# Tuning a minibinder against an Actinoplanes NIPSNAP protein

The surface this binder covers is a beta strand, with neighbouring helices and loops, on a NIPSNAP family protein from Actinoplanes. Every structure and every effect on binding described here comes from computational prediction, not from the lab.

Target sequence: MITCVVHYTIDPAQIPAFERFAHEWMRLVAAHGGIHHGYFLPAEGASDRAEALFSFDSLAAYEQYRTRFGVDPEFIAADRIRDESGCVLRYERTFMRPLLPPAA

Starting binder, 69 residues: MLTAVASKYNEHQLVVTLVDGDRMLSEYGVPKNREFTEEELREIVEEALEFFRDSFDPEDFEDVEIIIE

Computed backbone of the complex, before any changes:
Amino acid sequence: MITCVVHYTIDPAQIPAFERFAHEWMRLVAAHGGIHHGYFLPAEGASDRAEALFSFDSLAAYEQYRTRFGVDPEFIAADRIRDESGCVLRYERTFMRPLLPPAA
Amino acid sequence: MLTAVASKYNEHQLVVTLVDGDRMLSEYGVPKNREFTEEELREIVEEALEFFRDSFDPEDFEDVEIIIE
Repeated sequence: MITCVVHYTIDPAQIPAFERFAHEWMRLVAAHGGIHHGYFLPAEGASDRAEALFSFDSLAAYEQYRTRFGVDPEFIAADRIRDESGCVLRYERTFMRPLLPPAA
Repeated sequence: MLTAVASKYNEHQLVVTLVDGDRMLSEYGVPKNREFTEEELREIVEEALEFFRDSFDPEDFEDVEIIIE
């Protein structure tokens, strides 16, 4: 199992749009063989940082999932929320080995 | 061998992907609603390299090949 960690720099004025973007991506990850661990938004500290974590069975599985980006209409629609609102200024993606609590 | 590959995934996003051969290690993305200038492309590639250096052991980053697609 591999976890993708995404570090977002967001526009604080566009947080409602970022939330819509995040809800779509949580659904898309789950629909396409991944496990989404959630989005984490500013509360205390910097107002322009957010985090997202999700996992796939392997890096190869993530890479197959990624081939849908820019092709599948639902993925294009989710990206359009980001692109039209300007809610994401940049993002960094890293891969980590998860150590997660047992599922409930 | 580490390679940083900069590409325009679509008209709205420049992506710099760090790979080791055919294995993806990390990615740096900049969404835009307009085309990138040459200066913006260069700046984004440099930002991505700085992010990668901060995220990986310094010894691994001495000889990173840069490819612009």

The binder's third strand pairs with the target strand, its E27 and G29 making backbone hydrogen bonds to target R93 and Y91. Nearby binder side chains reach target R66, F69, R82 and D83. Each trial mutates the incumbent, the best design so far, and is compared with it.

## Trial 1: G to W at position 29

Binder G29 touches target Y91 through its backbone. With tryptophan in its place, what follows for predicted binding is impairment.

W29 keeps the backbone bond and packs against target R66 and Y91, but binder Q13 loses its hydrogen bond to R82 and its packing on Y91. The large ring probably crowds an occupied space. The starting design stays.

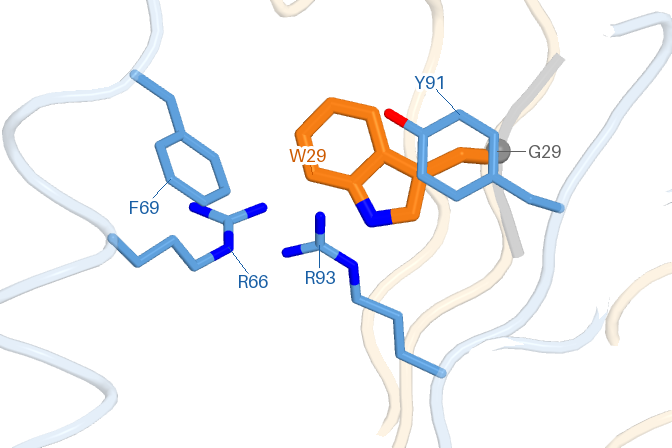
G to W at position 29 near target R66, F69, Y91 and R93, with the old side chain gray, the new one orange and target residues blue. Only one of the repeated predictions is pictured each time, with dashes for its possible hydrogen bonds; the description keeps to bonds found in a majority of the models.

## Trial 2: Y to E at position 28, V to T at 30, P to E at 31

On the binder's third strand, Y28 rests on target R90 and E92, V30 grazes L89 and R90, and P31 lies against R82 and V88. This variant is predicted to come out far behind the incumbent.

No reliable bound structure emerges. Making this stretch more polar may remove useful packing, though no single mutation can be blamed.

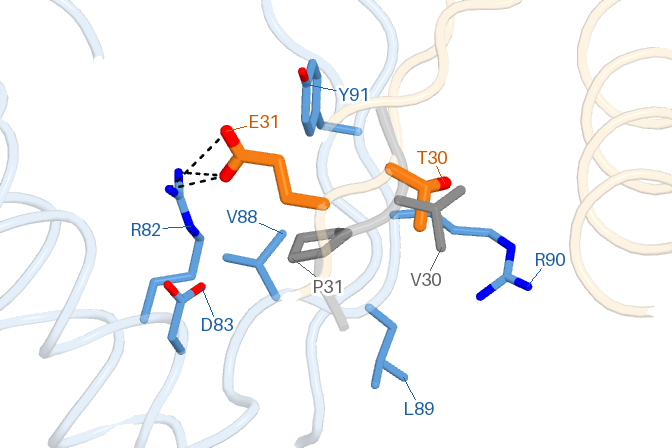
P to E at position 31 and V to T at 30, with target R82, D83 and V88 through Y91.

## Trial 3: Q to M at position 13

Q13, on the binder's second strand, hydrogen bonds to target R82 and Y91 and packs against Y91. Taken alone, the methionine variant may well bind far more tightly than the incumbent, according to the prediction.

M13 packs against both residues, suggesting that the tyrosine ring and the arginine's hydrocarbon stem prefer a flexible, nonpolar neighbour. Binder P31 loses its earlier contacts, but Y9 reaches target D79, while N10 and E27 gain hydrogen bonds to target D83 and Y91, respectively. This becomes the incumbent.

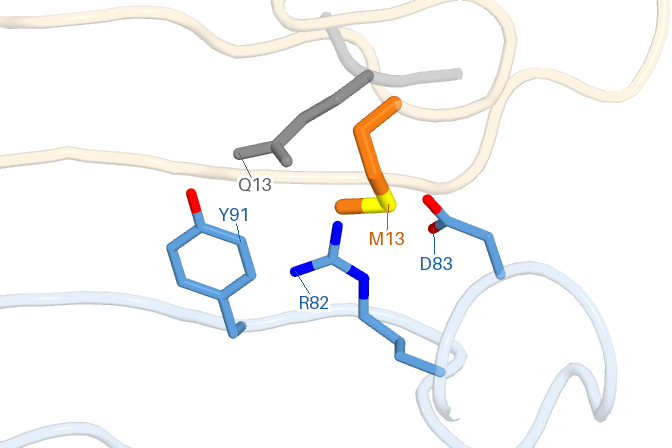
Q to M at position 13, with target R82, D83 and Y91.

## Trial 4: M to F at position 24, V to F at 30, F to M at 51

Binder M24 packs on target R66 and F95, and its backbone bonds to E63. V30 leans on target R90, and F51, in the binder's first helix, covers E92 and T94. Together the mutations severely compromise predicted affinity.

F24 keeps the bond and packs on target Y62, E63, R93 and F95, but F30 only brushes L89 and M51 retains just E92. Lost packing may outweigh the gains, though the effects cannot be separated.

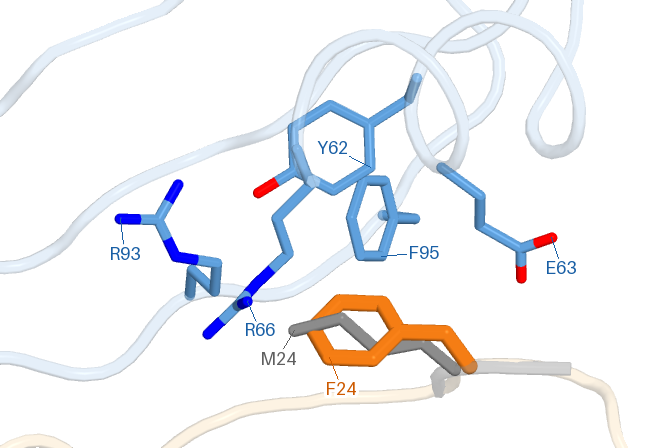
M to F at position 24, with target Y62, E63, R66, R93 and F95.

## Trial 5: Y to H at position 28

Binder Y28 lies across target R90 and E92. The thing to know about histidine here is that it weakens the modelled interaction.

H28 hydrogen bonds to E92 but gives up the packing, and binder E27 stops packing on target R93. An exposed hydrogen bond, competing with water, is probably poor compensation.

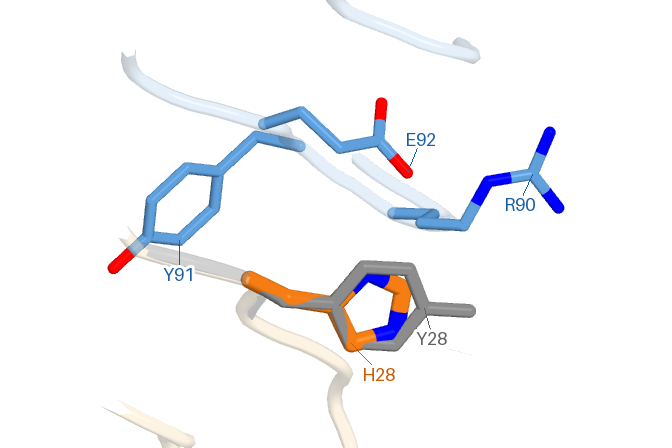
Y to H at position 28, with target R90, Y91 and E92.

## Trial 6: L to F at position 25

L25, on the binder's third strand, makes glancing contact with target T94 and F95. Change it to phenylalanine, and the predicted result is impaired binding.

F25 only skims F95, while binder M24 and E27 lose packing on target R66 and R93, respectively. The substitution may unsettle the strand around it.

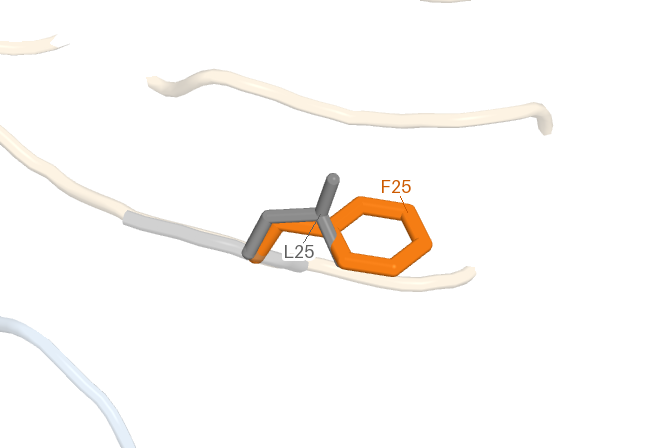
L to F at position 25, with no target residue close enough to draw.

## Trial 7: V to W at position 15

V15, on the binder's second strand, just reaches target Y91. Tryptophan here is expected to finish far behind the incumbent.

W15 packs against target R66 and F69 and hydrogen bonds to Y91. However, binder Y9 loses target D79, N10 loses D83, and E27 stops packing on Y91. The ring seems to make its contacts by displacing more useful ones.

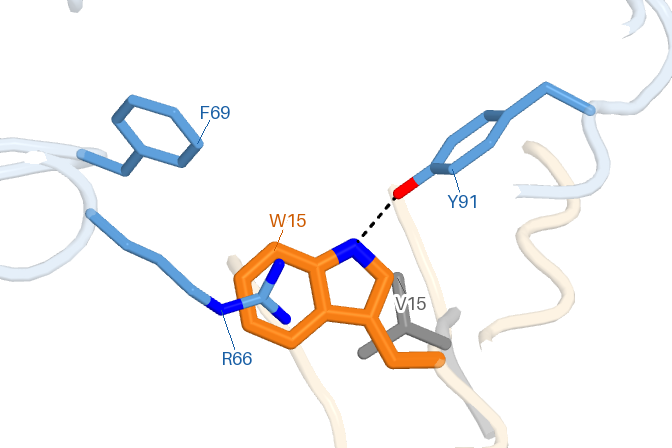
V to W at position 15, with target R66, F69 and Y91.

## Trial 8: Y to L at position 28, G to Q at 29, F to H at 51

Binder Y28 packs on target R90 and E92, G29 pairs with Y91, and F51 sits on E92 and T94. In the prediction, this variant may well bind far less tightly than the incumbent.

There is no trustworthy pose to inspect. A side chain at 29 could cause crowding, but either of the other mutations could matter too.

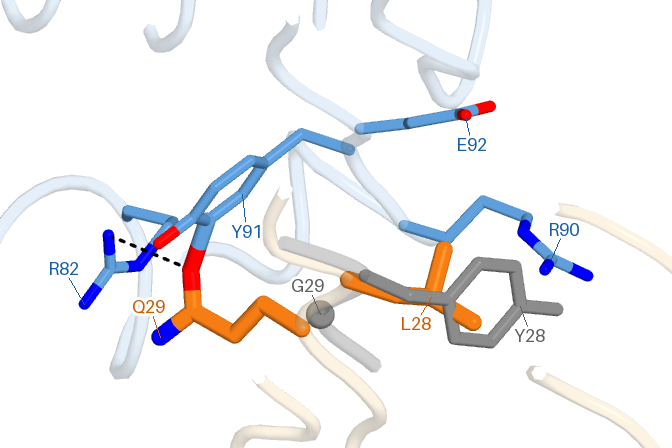
G to Q at position 29 and Y to L at 28, with target R82, R90, Y91 and E92.

## Trial 9: L to W at position 2, S to A at 26, F to A at 51

Binder L2, in a loop, has no lasting target contact. S26 hydrogen bonds to the backbone of target R93, and F51 packs on E92 and T94. These mutations together boost predicted affinity.

W2 stays off the target, A26 loses the hydrogen bond, and A51 keeps E92. Binder S55 now reaches target T94, Y9 bonds to the G70 backbone, and M24 trades packing on R66 for E63. Smaller side chains may let the helix settle closer, though no mutation can take individual credit. All three join the incumbent.

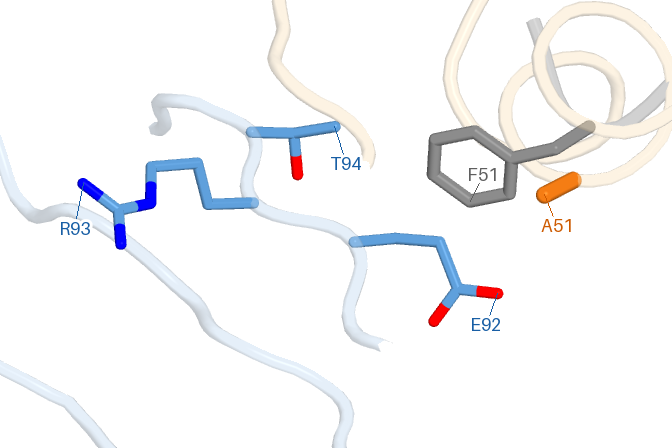
F to A at position 51, with target E92, R93 and T94.

## Trial 10: E to A at position 43

E43, in the binder's first helix, makes no consistent target contact. The point about alanine here is that it leaves the modelled interaction essentially alone.

A43 is also clear of the target, which likely explains the tie. The incumbent stays.

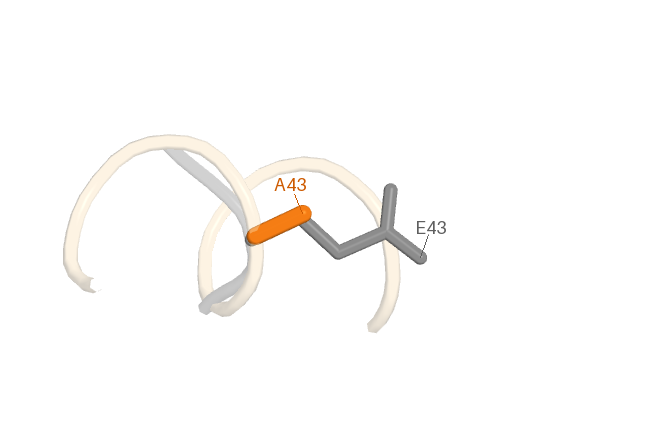
E to A at position 43, with no target residue close enough to draw.

## Trial 11: Y to M at position 28

Binder Y28 still rests on target R90 and E92. Swapping in methionine has no net effect on predicted binding.

M28 covers the same pair, and binder E47 gains a salt bridge to target R90 as M24 loses packing on E63. Set beside the histidine result, this suggests that packing matters more than having a ring. The incumbent keeps Y28.

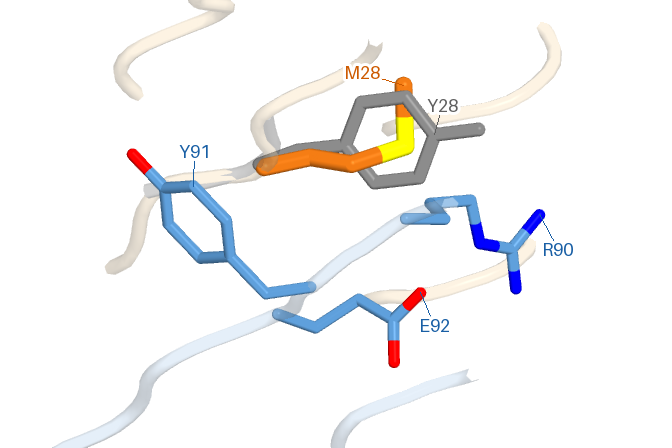
Y to M at position 28, with target R90, Y91 and E92.

## Trial 12: L to A at position 25

Binder L25 brushes target T94 and F95. Alanine here is computed to land behind the incumbent.

A25 brushes the same residues, and binder M24 loses packing on target E63. With both phenylalanine and alanine falling short, leucine's size may help seat the strand, but the contacts explain little.

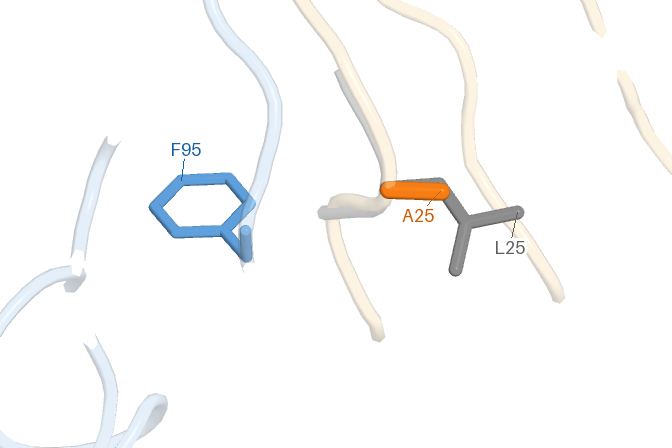
L to A at position 25, with target F95.

## Trial 13: Y to R at position 9

Y9, on the binder's first strand, packs on target F69 and D79 and hydrogen bonds to D79 and the G70 backbone. On its own, arginine here may well give looser binding than the incumbent, the prediction suggests.

R9 finds no stable contact, and binder N10 loses its bond to target D83. Although positive charge might seem to suit D79, the site apparently favors tyrosine's ring and hydroxyl.

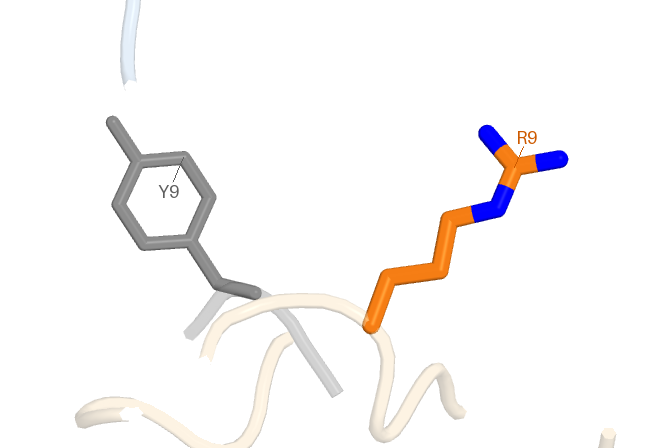
Y to R at position 9, with the old binder laid onto the new pose and no target residue close enough to draw.

## Trial 14: G to W at position 29

Binder G29 still pairs with target Y91, now with M13 nearby. In this setting, tryptophan sharply compromises predicted affinity.

W29 keeps the backbone bond and packs on target R66, F69 and Y91, but binder M13 loses its packing on Y91 and E27 its hydrogen bond to it. As in trial 1, glycine's value appears to be the room it leaves.

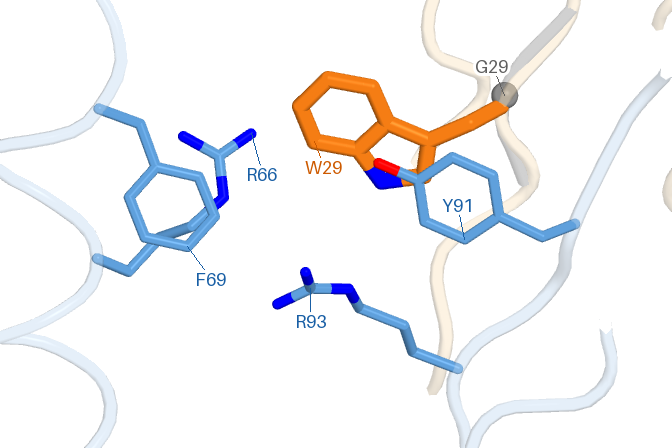
G to W at position 29, with target R66, F69, Y91 and R93.

## Trial 15: E to Y at position 27

Binder E27 forms a salt bridge with target R66, hydrogen bonds to Y91, packs on Y91 and R93, and pairs with the R93 backbone. What to know about tyrosine here is that it weakens the predicted interaction.

Y27 keeps the pairing and packs on target Y62, R66, R93 and F95, but the salt bridge and Y91 bond disappear. A negative charge likely suits this arginine-rich patch better.

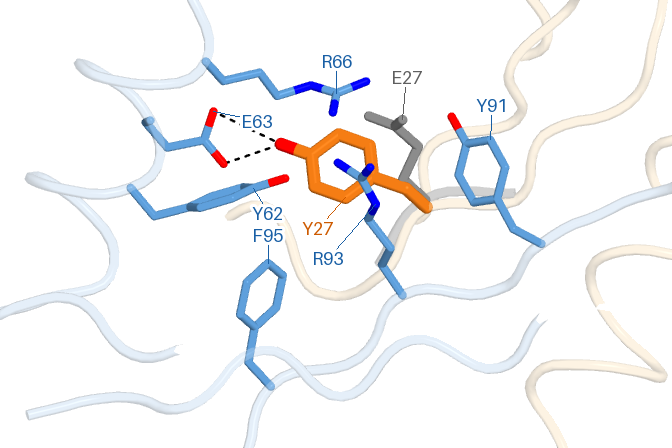
E to Y at position 27, with target Y62, E63, R66, Y91, R93 and F95.

## Trial 16: V to H at position 15, L to K at 49, R to K at 53

Binder V15 lightly touches target Y91, while L49 and R53, in the first helix, have no steady contact. With all three changed, predicted binding is impaired.

H15 hydrogen bonds to target R66 and Y91, while binder E27 loses its hold on Y91. Neither lysine engages the target. Histidine may compete with E27, or the helix mutations may act indirectly.

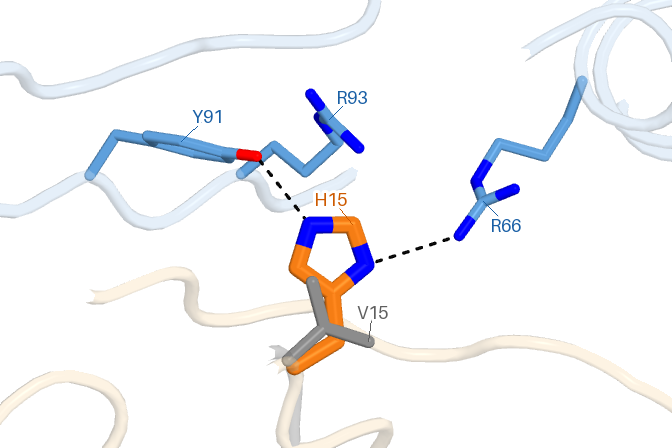
V to H at position 15, with target R66, Y91 and R93.

## Trial 17: V to H at position 15, L to K at 25, F to L at 61

Binder V15 grazes target Y91, L25 grazes T94 and F95, and F61, in the second helix, is off the interface. This combination is expected to come out about level with the incumbent.

H15 again bonds to target R66 and Y91 as binder E27 loses Y91. K25 skims target R93, T94 and F95, and L61 stays clear. Histidine's trade is therefore not always costly, and the accompanying mutations may explain the difference from trial 16. The incumbent stays.

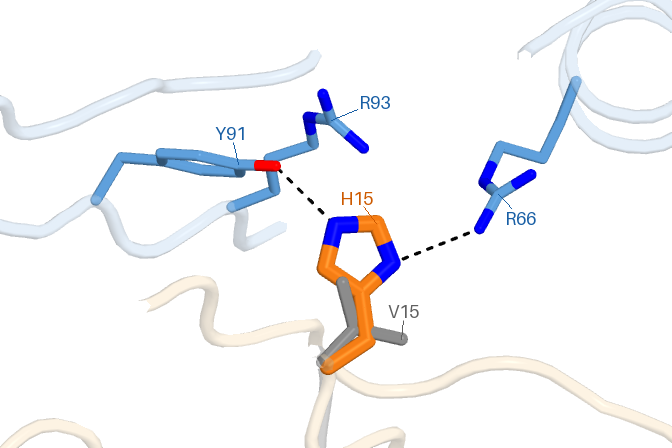
V to H at position 15, with target R66, Y91 and R93.

## Trial 18: T to K at position 3

T3, on the binder's first strand, has no persistent target contact. By itself, the lysine variant is predicted to bind about as tightly as the incumbent.

K3 does not engage the target either, so the added charge probably matters little. It is not kept.

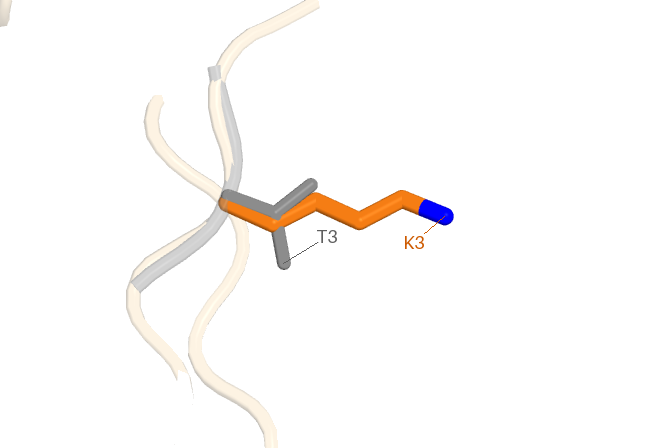
T to K at position 3, with no target residue close enough to draw.

## What this target wants

The best design is that of trial 9, carrying Q to M at position 13, L to W at 2, S to A at 26 and F to A at 51. It is predicted to bind far better than the start, with a confidently modelled interface.

Final binder: MWTAVASKYNEHMLVVTLVDGDRMLAEYGVPKNREFTEEELREIVEEALEAFRDSFDPEDFEDVEIIIE

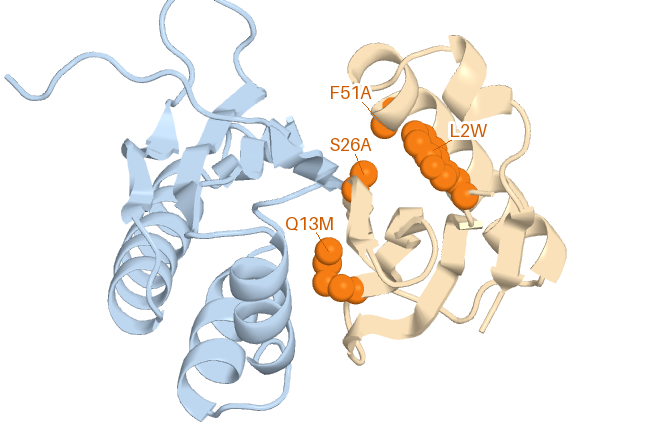
The whole final complex, with the target pale blue, the binder pale orange and side chains that differ from the start as orange spheres.

The predictions favor strand pairing from binder positions 27 and 29 to target R93 and Y91, with glutamate at 27 for target R66 and glycine at 29 to leave room. They favor methionine at 13 against target R82 and Y91, and tyrosine at 9 against target F69, G70 and D79.

Binder position 28 needs a side chain that packs across target R90 and E92, as tyrosine and methionine both do. Leucine is the best-supported choice at 25. Alanine at 26 and 51 is favored only as part of a set with W2.

Avoid tryptophan at binder positions 15 and 29, and be wary of polar replacements at 28 through 31. On this surface, the predictions repeatedly penalize large rings that add contacts of their own while displacing those already arranged around target Y91.